Recognition of a DUF86 protein by a helical minibinder

The surface that the binder covered was largely helical, bordered by loops, and mixed small and hydrophobic side chains with charged ones. It belonged to a DUF86 domain-containing protein from Chloroflexota. No affinities were measured, and all structures and outcomes described here are predictions.

Target sequence: MTSAERIKQRVKHLHERVERLKSFQAYTLEEYLSDFKLRDAVERNFQVAIESCADIAGYLIAEYGLEQPIERRAVFYVLAGADILENDFADMMAQAVSLRNRLVHLYMTIEPAKMYYYLQNDVVHFERFEALTLAALDEAQE

Starting binder, 65 residues: RRRARRLKRAFLRFYRRNAEHYGRLYRKTGNPRAKQRYERFGRSYREAASASDEAFYEFLRSFRQ

The two are predicted to dock like this:
């Protein structure tokens, strides 16, 4: 499987998670707080979306012949150094990796109201990354 | 130039999808934040559609929207 094919496959998975997260935005805070299954679904889909973005970033680094970083979240800073991402957006995406690390740790929790805030406000950043990625792939295929 | 055109095309789709989504969310929930987003994405779509490819590319690099 080529690098471009891997990226397209990951973008498809990312898009599916984003659409699912967007469907959850219709729930109120009260519904979210009272429904542990909904909270688990939101957290899991956020985790997978963040992982997909980091995977895509790693594949883009390879596609552009850039050096892979040691730290996972640094993939976004490598892309910013190559002018593929703007610096403030890269920092935001790197912070999302920190959120993902908290979501998988047994001894760490995220306040449910804060997670609901992320659901309502931050899903758009995954879509922005998706758009940037697809534009980069279309350039390579011309 | 080809990069700028491809980015603009991708972002027009991104803006339209979100305007449609938040418009539906507002109709379903009455959430005023969804209405604000509907209006913002609609405005972003119209502004991007009317901008030159190069002007939009430079605007996009600022990450101010």
């Amino acid at each position: 499987m080529t690098s471009a094919e891997r990226i397209k496959q990951r973008v498809k998975h990312l898009h599916e998670r984003v659409e699912r997260l967007k469907s959850f935005q219709a729930y109120t805070l009260e519904e979210y707080l009272s429904d542990f299954k909904l909270r688990d679904a939101v957290e899991r889909n956020f985790q997978v979306a963040i992982e997909s973005c980091a995977d895509i970033a790693g594949y883009l680094i390879a596609e552009y012949g850039l050096e892979q970083p040691i730290e996972r979240r640094a993939v976004f800073y490598v892309l910013a150094g190559a002018d593929i991402l703007e610096n403030d957006f890269a920092d935001m995406m790197a912070q999302a990796v920190s959120l993902r690390n908290r979501l998988v740790h047994l001894y760490m929790t995220i306040e449910p109201a804060k997670m609901y805030y992320y659901l309502q406000n931050d899903v758009v950043h995954f879509e922005r990354f998706e758009a940037l990625t697809l534009a980069a792939l279309d350039e390579a295929q011309e | 130039r080809r990069r700028a055109r491809r980015l603009k095309r991708a972002f027009l789709r991104f803006y339209r999808r979100n305007a449609e989504h938040y418009g539906r969310l507002y109709r379903k929930t009455g959430n005023p934040r969804a209405k604000q987003r509907y209006e913002r994405f609609g405005r972003s779509y119209r502004e991007a559609a009317s901008a030159s490819d190069e002007a939009f590319y430079e605007f996009l690099r600022s990450f101010r929207q």

The binder's first helix ran from the target's acidic tail (D138, E139, E142), over A135, A131 and V124, to Q25 and A26. Its second helix reached the target's Q120 and N121, and its C-terminal end lay near the target's D83 and F89. Each variant was compared with the parent sequence, meaning the best design up to that point.

The first variant changed F to Y at position 63, in the binder's terminal loop, where the ring had rested against the target's D88, F89, M92 and R128. The predicted effect was much weaker binding. The complex could not be modeled reliably, perhaps because the added hydroxyl was hard to accommodate in this partly hydrophobic site. The mutation was dropped.

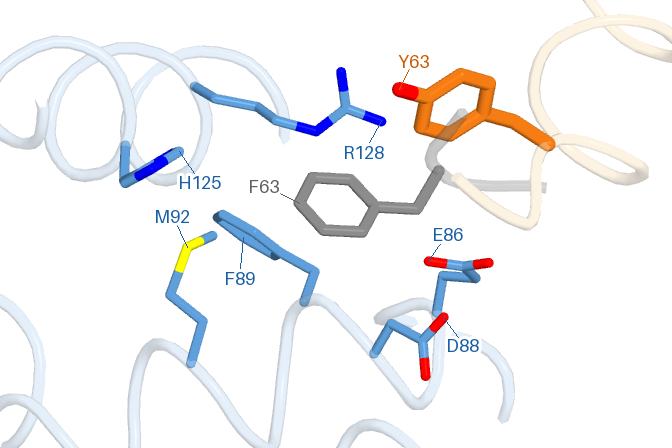
F to Y at binder position 63 near target D88, F89, M92 and R128, with the old side chain gray, the new one orange and target residues blue. Dashes in these pictures mark polar contacts in a single prediction; the text counts only contacts that most of the models share.

The next variant combined R to T at position 37 with S to K at position 62. Binder R37, in the second helix, had hydrogen-bonded to the target's N121 and Q120 backbone, while S62 had no lasting contact. This sequence was predicted to bind far more loosely and was discarded. Its placement was uncertain. Threonine was probably too short for arginine's bonds, although the added lysine may share the blame.

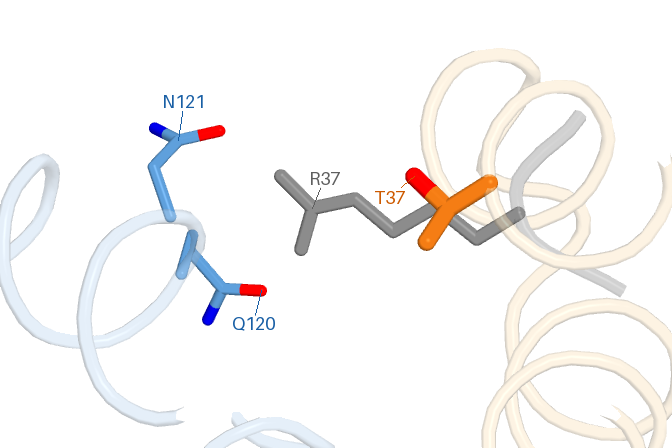
R to T at binder position 37, with target Q120 and N121.

L to A at position 60 was paired with F to W at position 63. Binder L60, in the third helix, had only grazed the target's R128, near the site occupied by F63. Modeling suggested that the binder lost affinity, and the parent sequence stood. A60 made no persistent contact, and W63 met the target's F89 and R128 but not D88 or M92. The larger ring may have fitted less well, though its effect was not isolated.

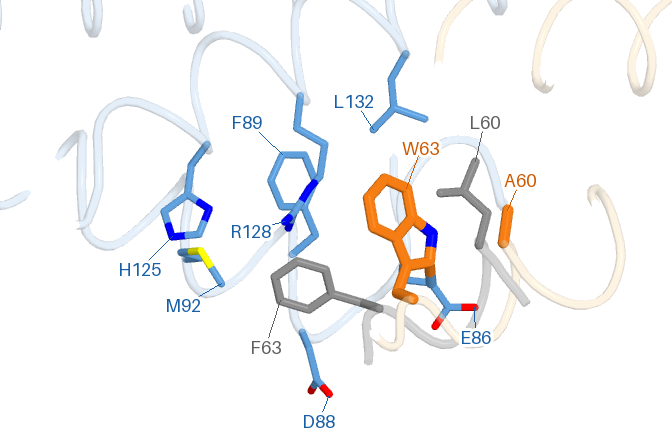
L to A at binder position 60 and F to W at position 63, with target D88, F89, M92 and R128.

Another variant changed R to K at position 61 and F to D at position 63. Binder R61 had formed a salt bridge with the target's D83, and F63 had lain against F89 and its neighbors. Predicted binding deteriorated sharply, so neither mutation was kept. No dependable complex emerged. Lysine preserved the positive charge, whereas aspartate replaced a ring with an acid beside the target's D88, making it the likelier cause.

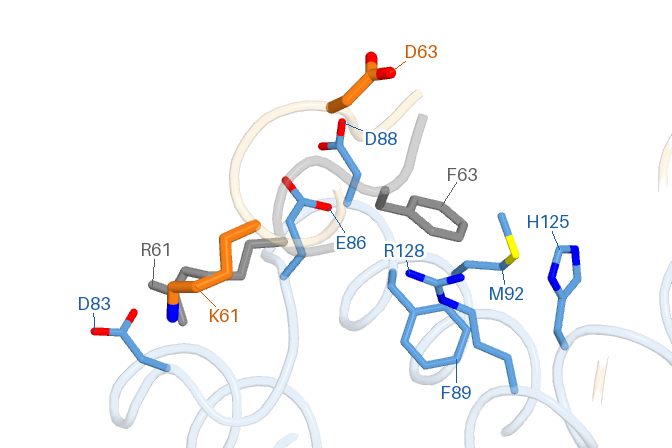
R to K at binder position 61 and F to D at position 63, laid onto the earlier design's pose, with target D83, D88 and F89.

In the first helix, R to Q at position 6 accompanied R to W at position 17. Binder R6 had lain along the target's D138 and E139 and paired with E142, while R17 had paired with E130. Carrying both mutations, the binder was greatly impaired in predicted binding, and they were rejected. Its position could not be established. Removing positive charges that faced acidic residues was a plausible cause.

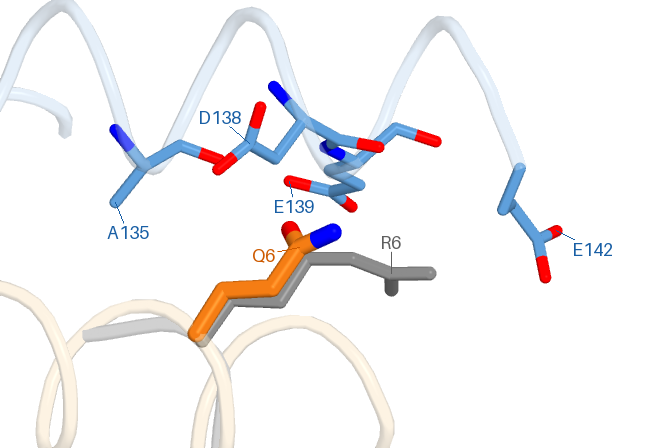
R to Q at binder position 6, laid onto the earlier design's pose, with target D138, E139 and E142.

R to K at position 6 was then tried with F to M at position 41. The arginine had engaged the target's acidic tail, and binder F41, in the second helix, had touched the target's V124. When these were introduced, computed binding declined steeply, and the parent sequence was retained. No clear binding mode remained. Either lysine could not replace arginine's broad hydrogen-bonding group, or flexible methionine could not replace the ring, or both.

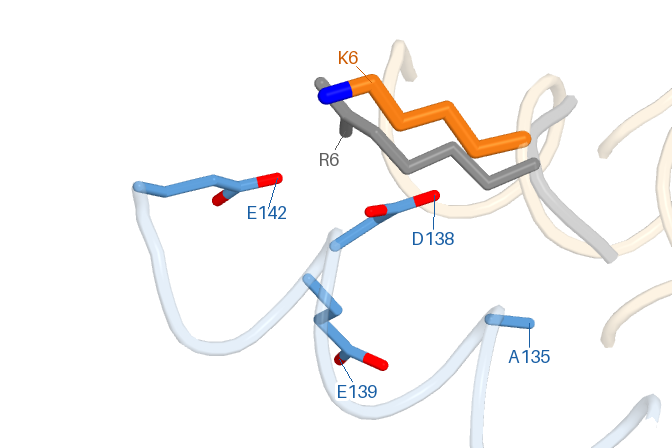
R to K at binder position 6, with target A135, D138, E139 and E142.

The following variant carried R to K at position 37 and F to W at position 59. Binder R37 had bonded to the target's Q120 and N121, while F59 had no regular target contact. The expected effect was far weaker binding, and both were set aside. The modeled arrangement was unreliable. Together with the threonine result, this suggested a need for arginine itself, although a bulkier residue 59 could also have disturbed the binder's fold.

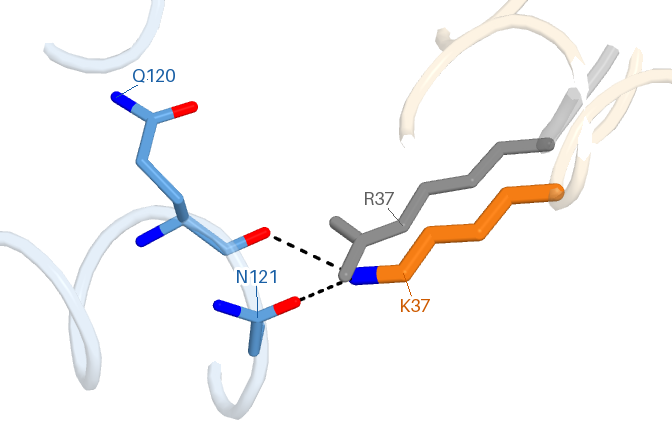
R to K at binder position 37, with target Q120 and N121.

A single mutation changed N to Q at position 18, midway along the first helix, where asparagine had hydrogen-bonded to the target's E127. The sequence containing it was predicted to bind more tightly and became the parent sequence. Q18 kept the bond and also touched the target's V124. Its extra methylene probably supplied the reach, and glutamine generally suits helices better. The gain came despite binder F11 losing contact with target A131, and binder Y22 with target Q25.

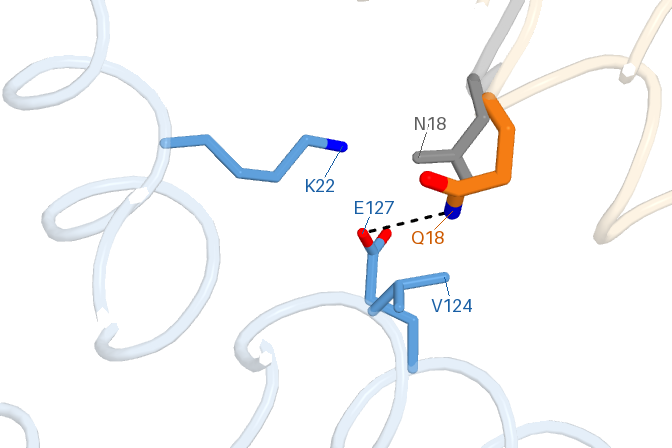
N to Q at binder position 18, with target K22, V124 and E127.

Next came L to W at position 60, where leucine had brushed the target's E86 and R128. Modeling suggested a large loss of affinity, and the mutation was not adopted. With no trustworthy complex to inspect, the cause remained unclear, but the indole may have lacked room in this particular parent sequence.

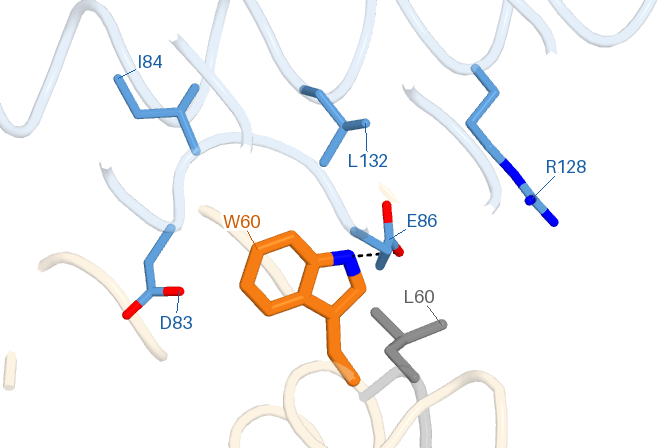
L to W at binder position 60, with target I84, E86, R128 and L132.

At the binder's ends, R to Y at position 3 was combined with Q to A at position 65. Binder R3 had formed a salt bridge with the target's E139, and Q65 had skimmed the target's R128. Predicted binding held about steady, and the parent sequence stayed. Y3 lay against the target's A135 and E139, while A65 made no lasting contact. Either the salt bridge contributed little or the new packing compensated for it.

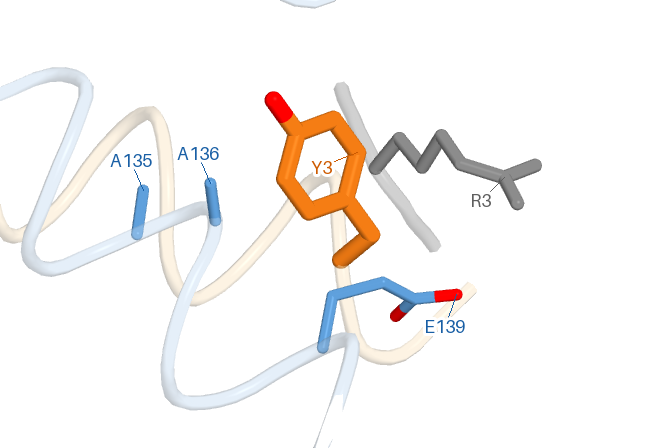
R to Y at binder position 3, with target A135, A136 and E139.

A to S at position 10 was introduced with F to G at position 63. Binder A10 had sat against the target's A131, while F63, in the current parent sequence, no longer held any stable contact. Carrying these mutations, the binder was improved in predicted binding, and both went forward. S10 stayed against A131 and hydrogen-bonded to its backbone, binder F11 regained contact with A131, and G63 lightly met the target's E86 and D88. Serine plausibly added a bond with little bulk, while the ring may have become dispensable once disengaged. The credit could not be divided.

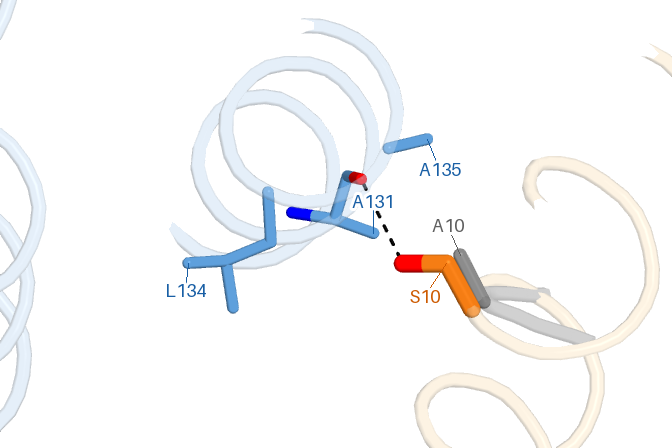
A to S at binder position 10, with target A131, L134 and A135.

The next mutation was L to Y at position 25, late in the first helix, where leucine had nestled against the target's Q25 and A26. When it was introduced into the parent sequence, expected binding fell heavily, and it was dropped. No convincing complex was obtained. A long, rigid ring was probably a poor match for the surface that branched leucine had covered.

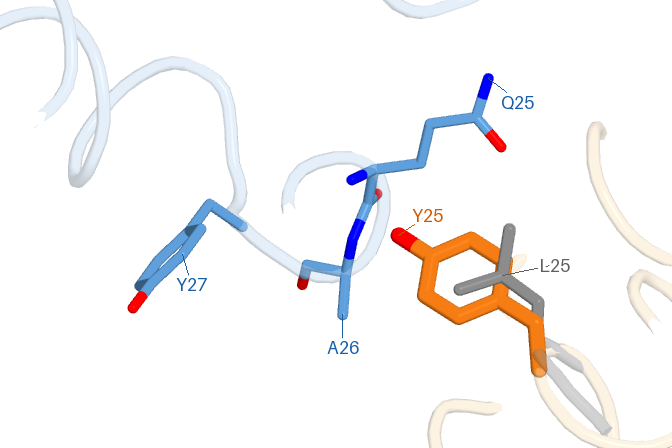
L to Y at binder position 25, laid onto the earlier design's pose, with target Q25, A26 and Y27.

R to K at position 17 was paired with L to M at position 25. By now binder R17 only grazed the target's H15, while L25 still met the target's Q25 and A26. The computed effect was much weaker binding, so the parent sequence was unchanged. The binder's placement was again doubtful. Since tyrosine had also fared poorly, leucine's shape may have mattered beyond its hydrophobicity, though the change at position 17 could have contributed.

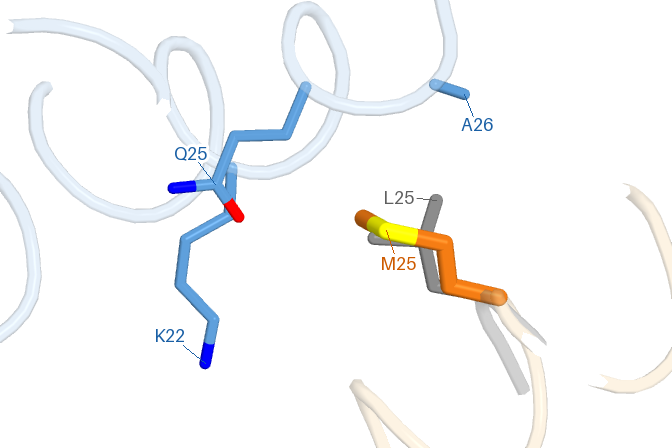
L to M at binder position 25, with target K22, Q25 and A26.

Another variant changed S to I at position 10 and F to L at position 11. Binder S10 had bonded to the target's A131 backbone, and F11 had covered the target's R128, A131 and L132. This sequence was predicted to bind far more loosely and was abandoned. It gave no credible complex. Isoleucine removed the hydroxyl and probably crowded a close approach between helices, while leucine offered less surface than the ring. Either could have been responsible.

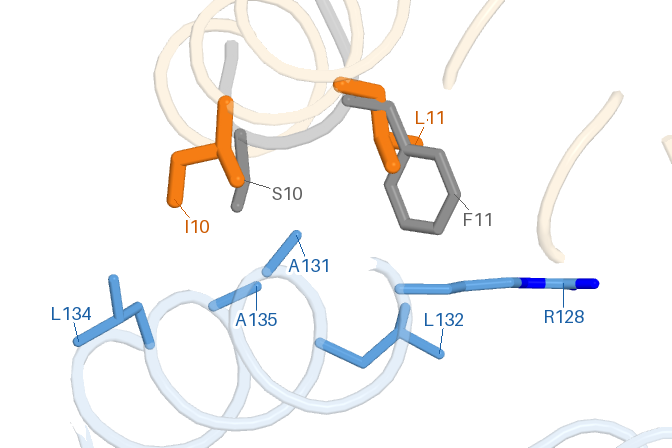
S to I at binder position 10 and F to L at position 11, with target R128, A131, L132 and A135.

R to M at position 6 was tested alone, replacing the side chain that lay along the target's D138 and E139 and paired with E142. Modeling suggested that the binder lost much of its affinity, and arginine was kept. M6 touched all of those residues and the target's A135, but formed no salt bridge, and binder R2 lost its own bridge to E142. Packing apparently could not replace arginine's polar interactions, consistent with the glutamine and lysine variants.

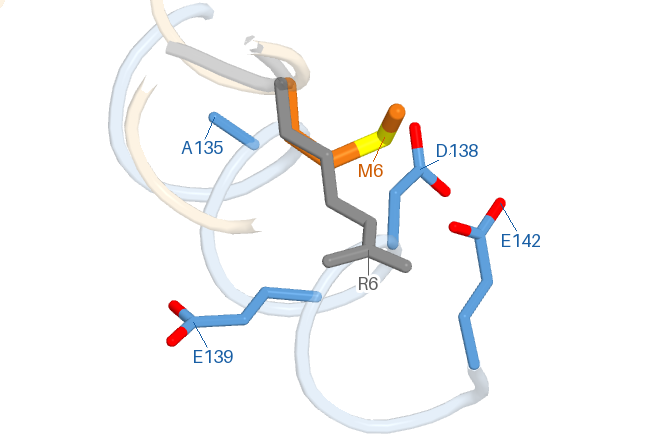
R to M at binder position 6, with target A135, D138, E139 and E142.

R to V at position 13 was combined with L to W at position 60. Binder R13 had made marginal contact with the target's L134, and L60 with the target's E86 and R128. Predicted binding improved, and this became the parent sequence. V13 had no lasting contact, but W60 settled against the target's I84, L85, E86 and L132 and hydrogen-bonded to E86. Binder R6 gained contact with target A135 and a bond to the L137 backbone, and binder R17 settled against target H15, while binder R2 and R3 lost their salt bridges.

The indole's broad face and NH group seemed suited to this mixed site. Yet the same mutation had fared badly before S10, V13 and G63 were present, so its value probably depended on context. Removing F63 may have made room, but no variant tested that separately.

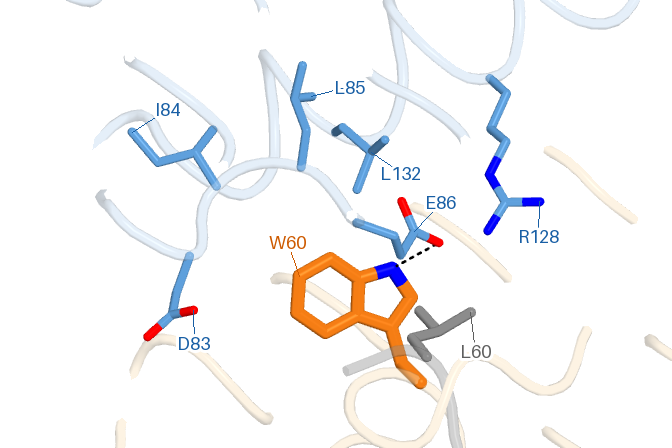
L to W at binder position 60, with target I84, L85, E86 and L132.

A variant in the second helix changed G to S at position 42 and S to A at position 50, neither of which had consistently touched the target. Carrying them, the binder was essentially unchanged in predicted binding, and they were not retained. The new residues also stayed clear of the target, which probably explained the result, although binder R6 lost its bond to the target's L137 backbone.

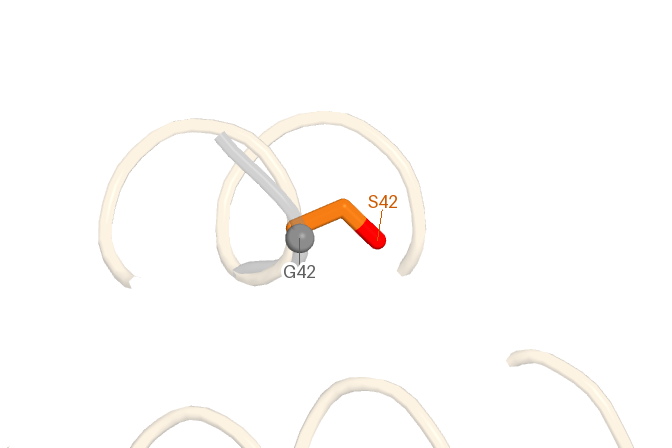
G to S at binder position 42, with no target residue close enough to be drawn.

The best design therefore carried A to S at position 10, R to V at 13, N to Q at 18, L to W at 60 and F to G at 63. It was predicted to bind far better than the starting sequence, with a confidently modeled interface.

Final binder: RRRARRLKRSFLVFYRRQAEHYGRLYRKTGNPRAKQRYERFGRSYREAASASDEAFYEFWRSGRQ

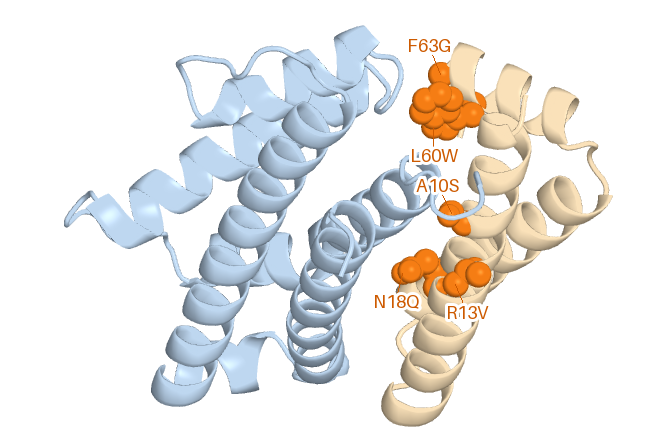
The final complex, with the target pale blue, the binder pale orange and side chains that differ from the start as orange spheres.

For this target, the predictions favored a first helix with arginine at position 6 beside the acidic tail, a small hydrogen-bond donor at 10 against target A131 and A135, glutamine at 18 reaching target V124 and E127, and leucine at 25 against target Q25 and A26. Binder F11 and F14 covered the stretch from target V124 to L132, and binder H21 bonded to target Q25, although F14 and H21 were never varied. Beyond that helix, the predictions favored arginine at 37 for target Q120 and N121, and tryptophan at 60 against target I84 to E86 and L132, the latter only in the company of S10, V13 and G63.

The predictions argued against stripping the charge from binder position 6 or placing tyrosine at 25. Less certainly, since the mutations came in pairs, they disfavored bulk at 10, loss of the ring at 11, and lysine as a stand-in for interface arginines. Binder positions 3, 42, 50 and 65 appeared to tolerate the changes tried.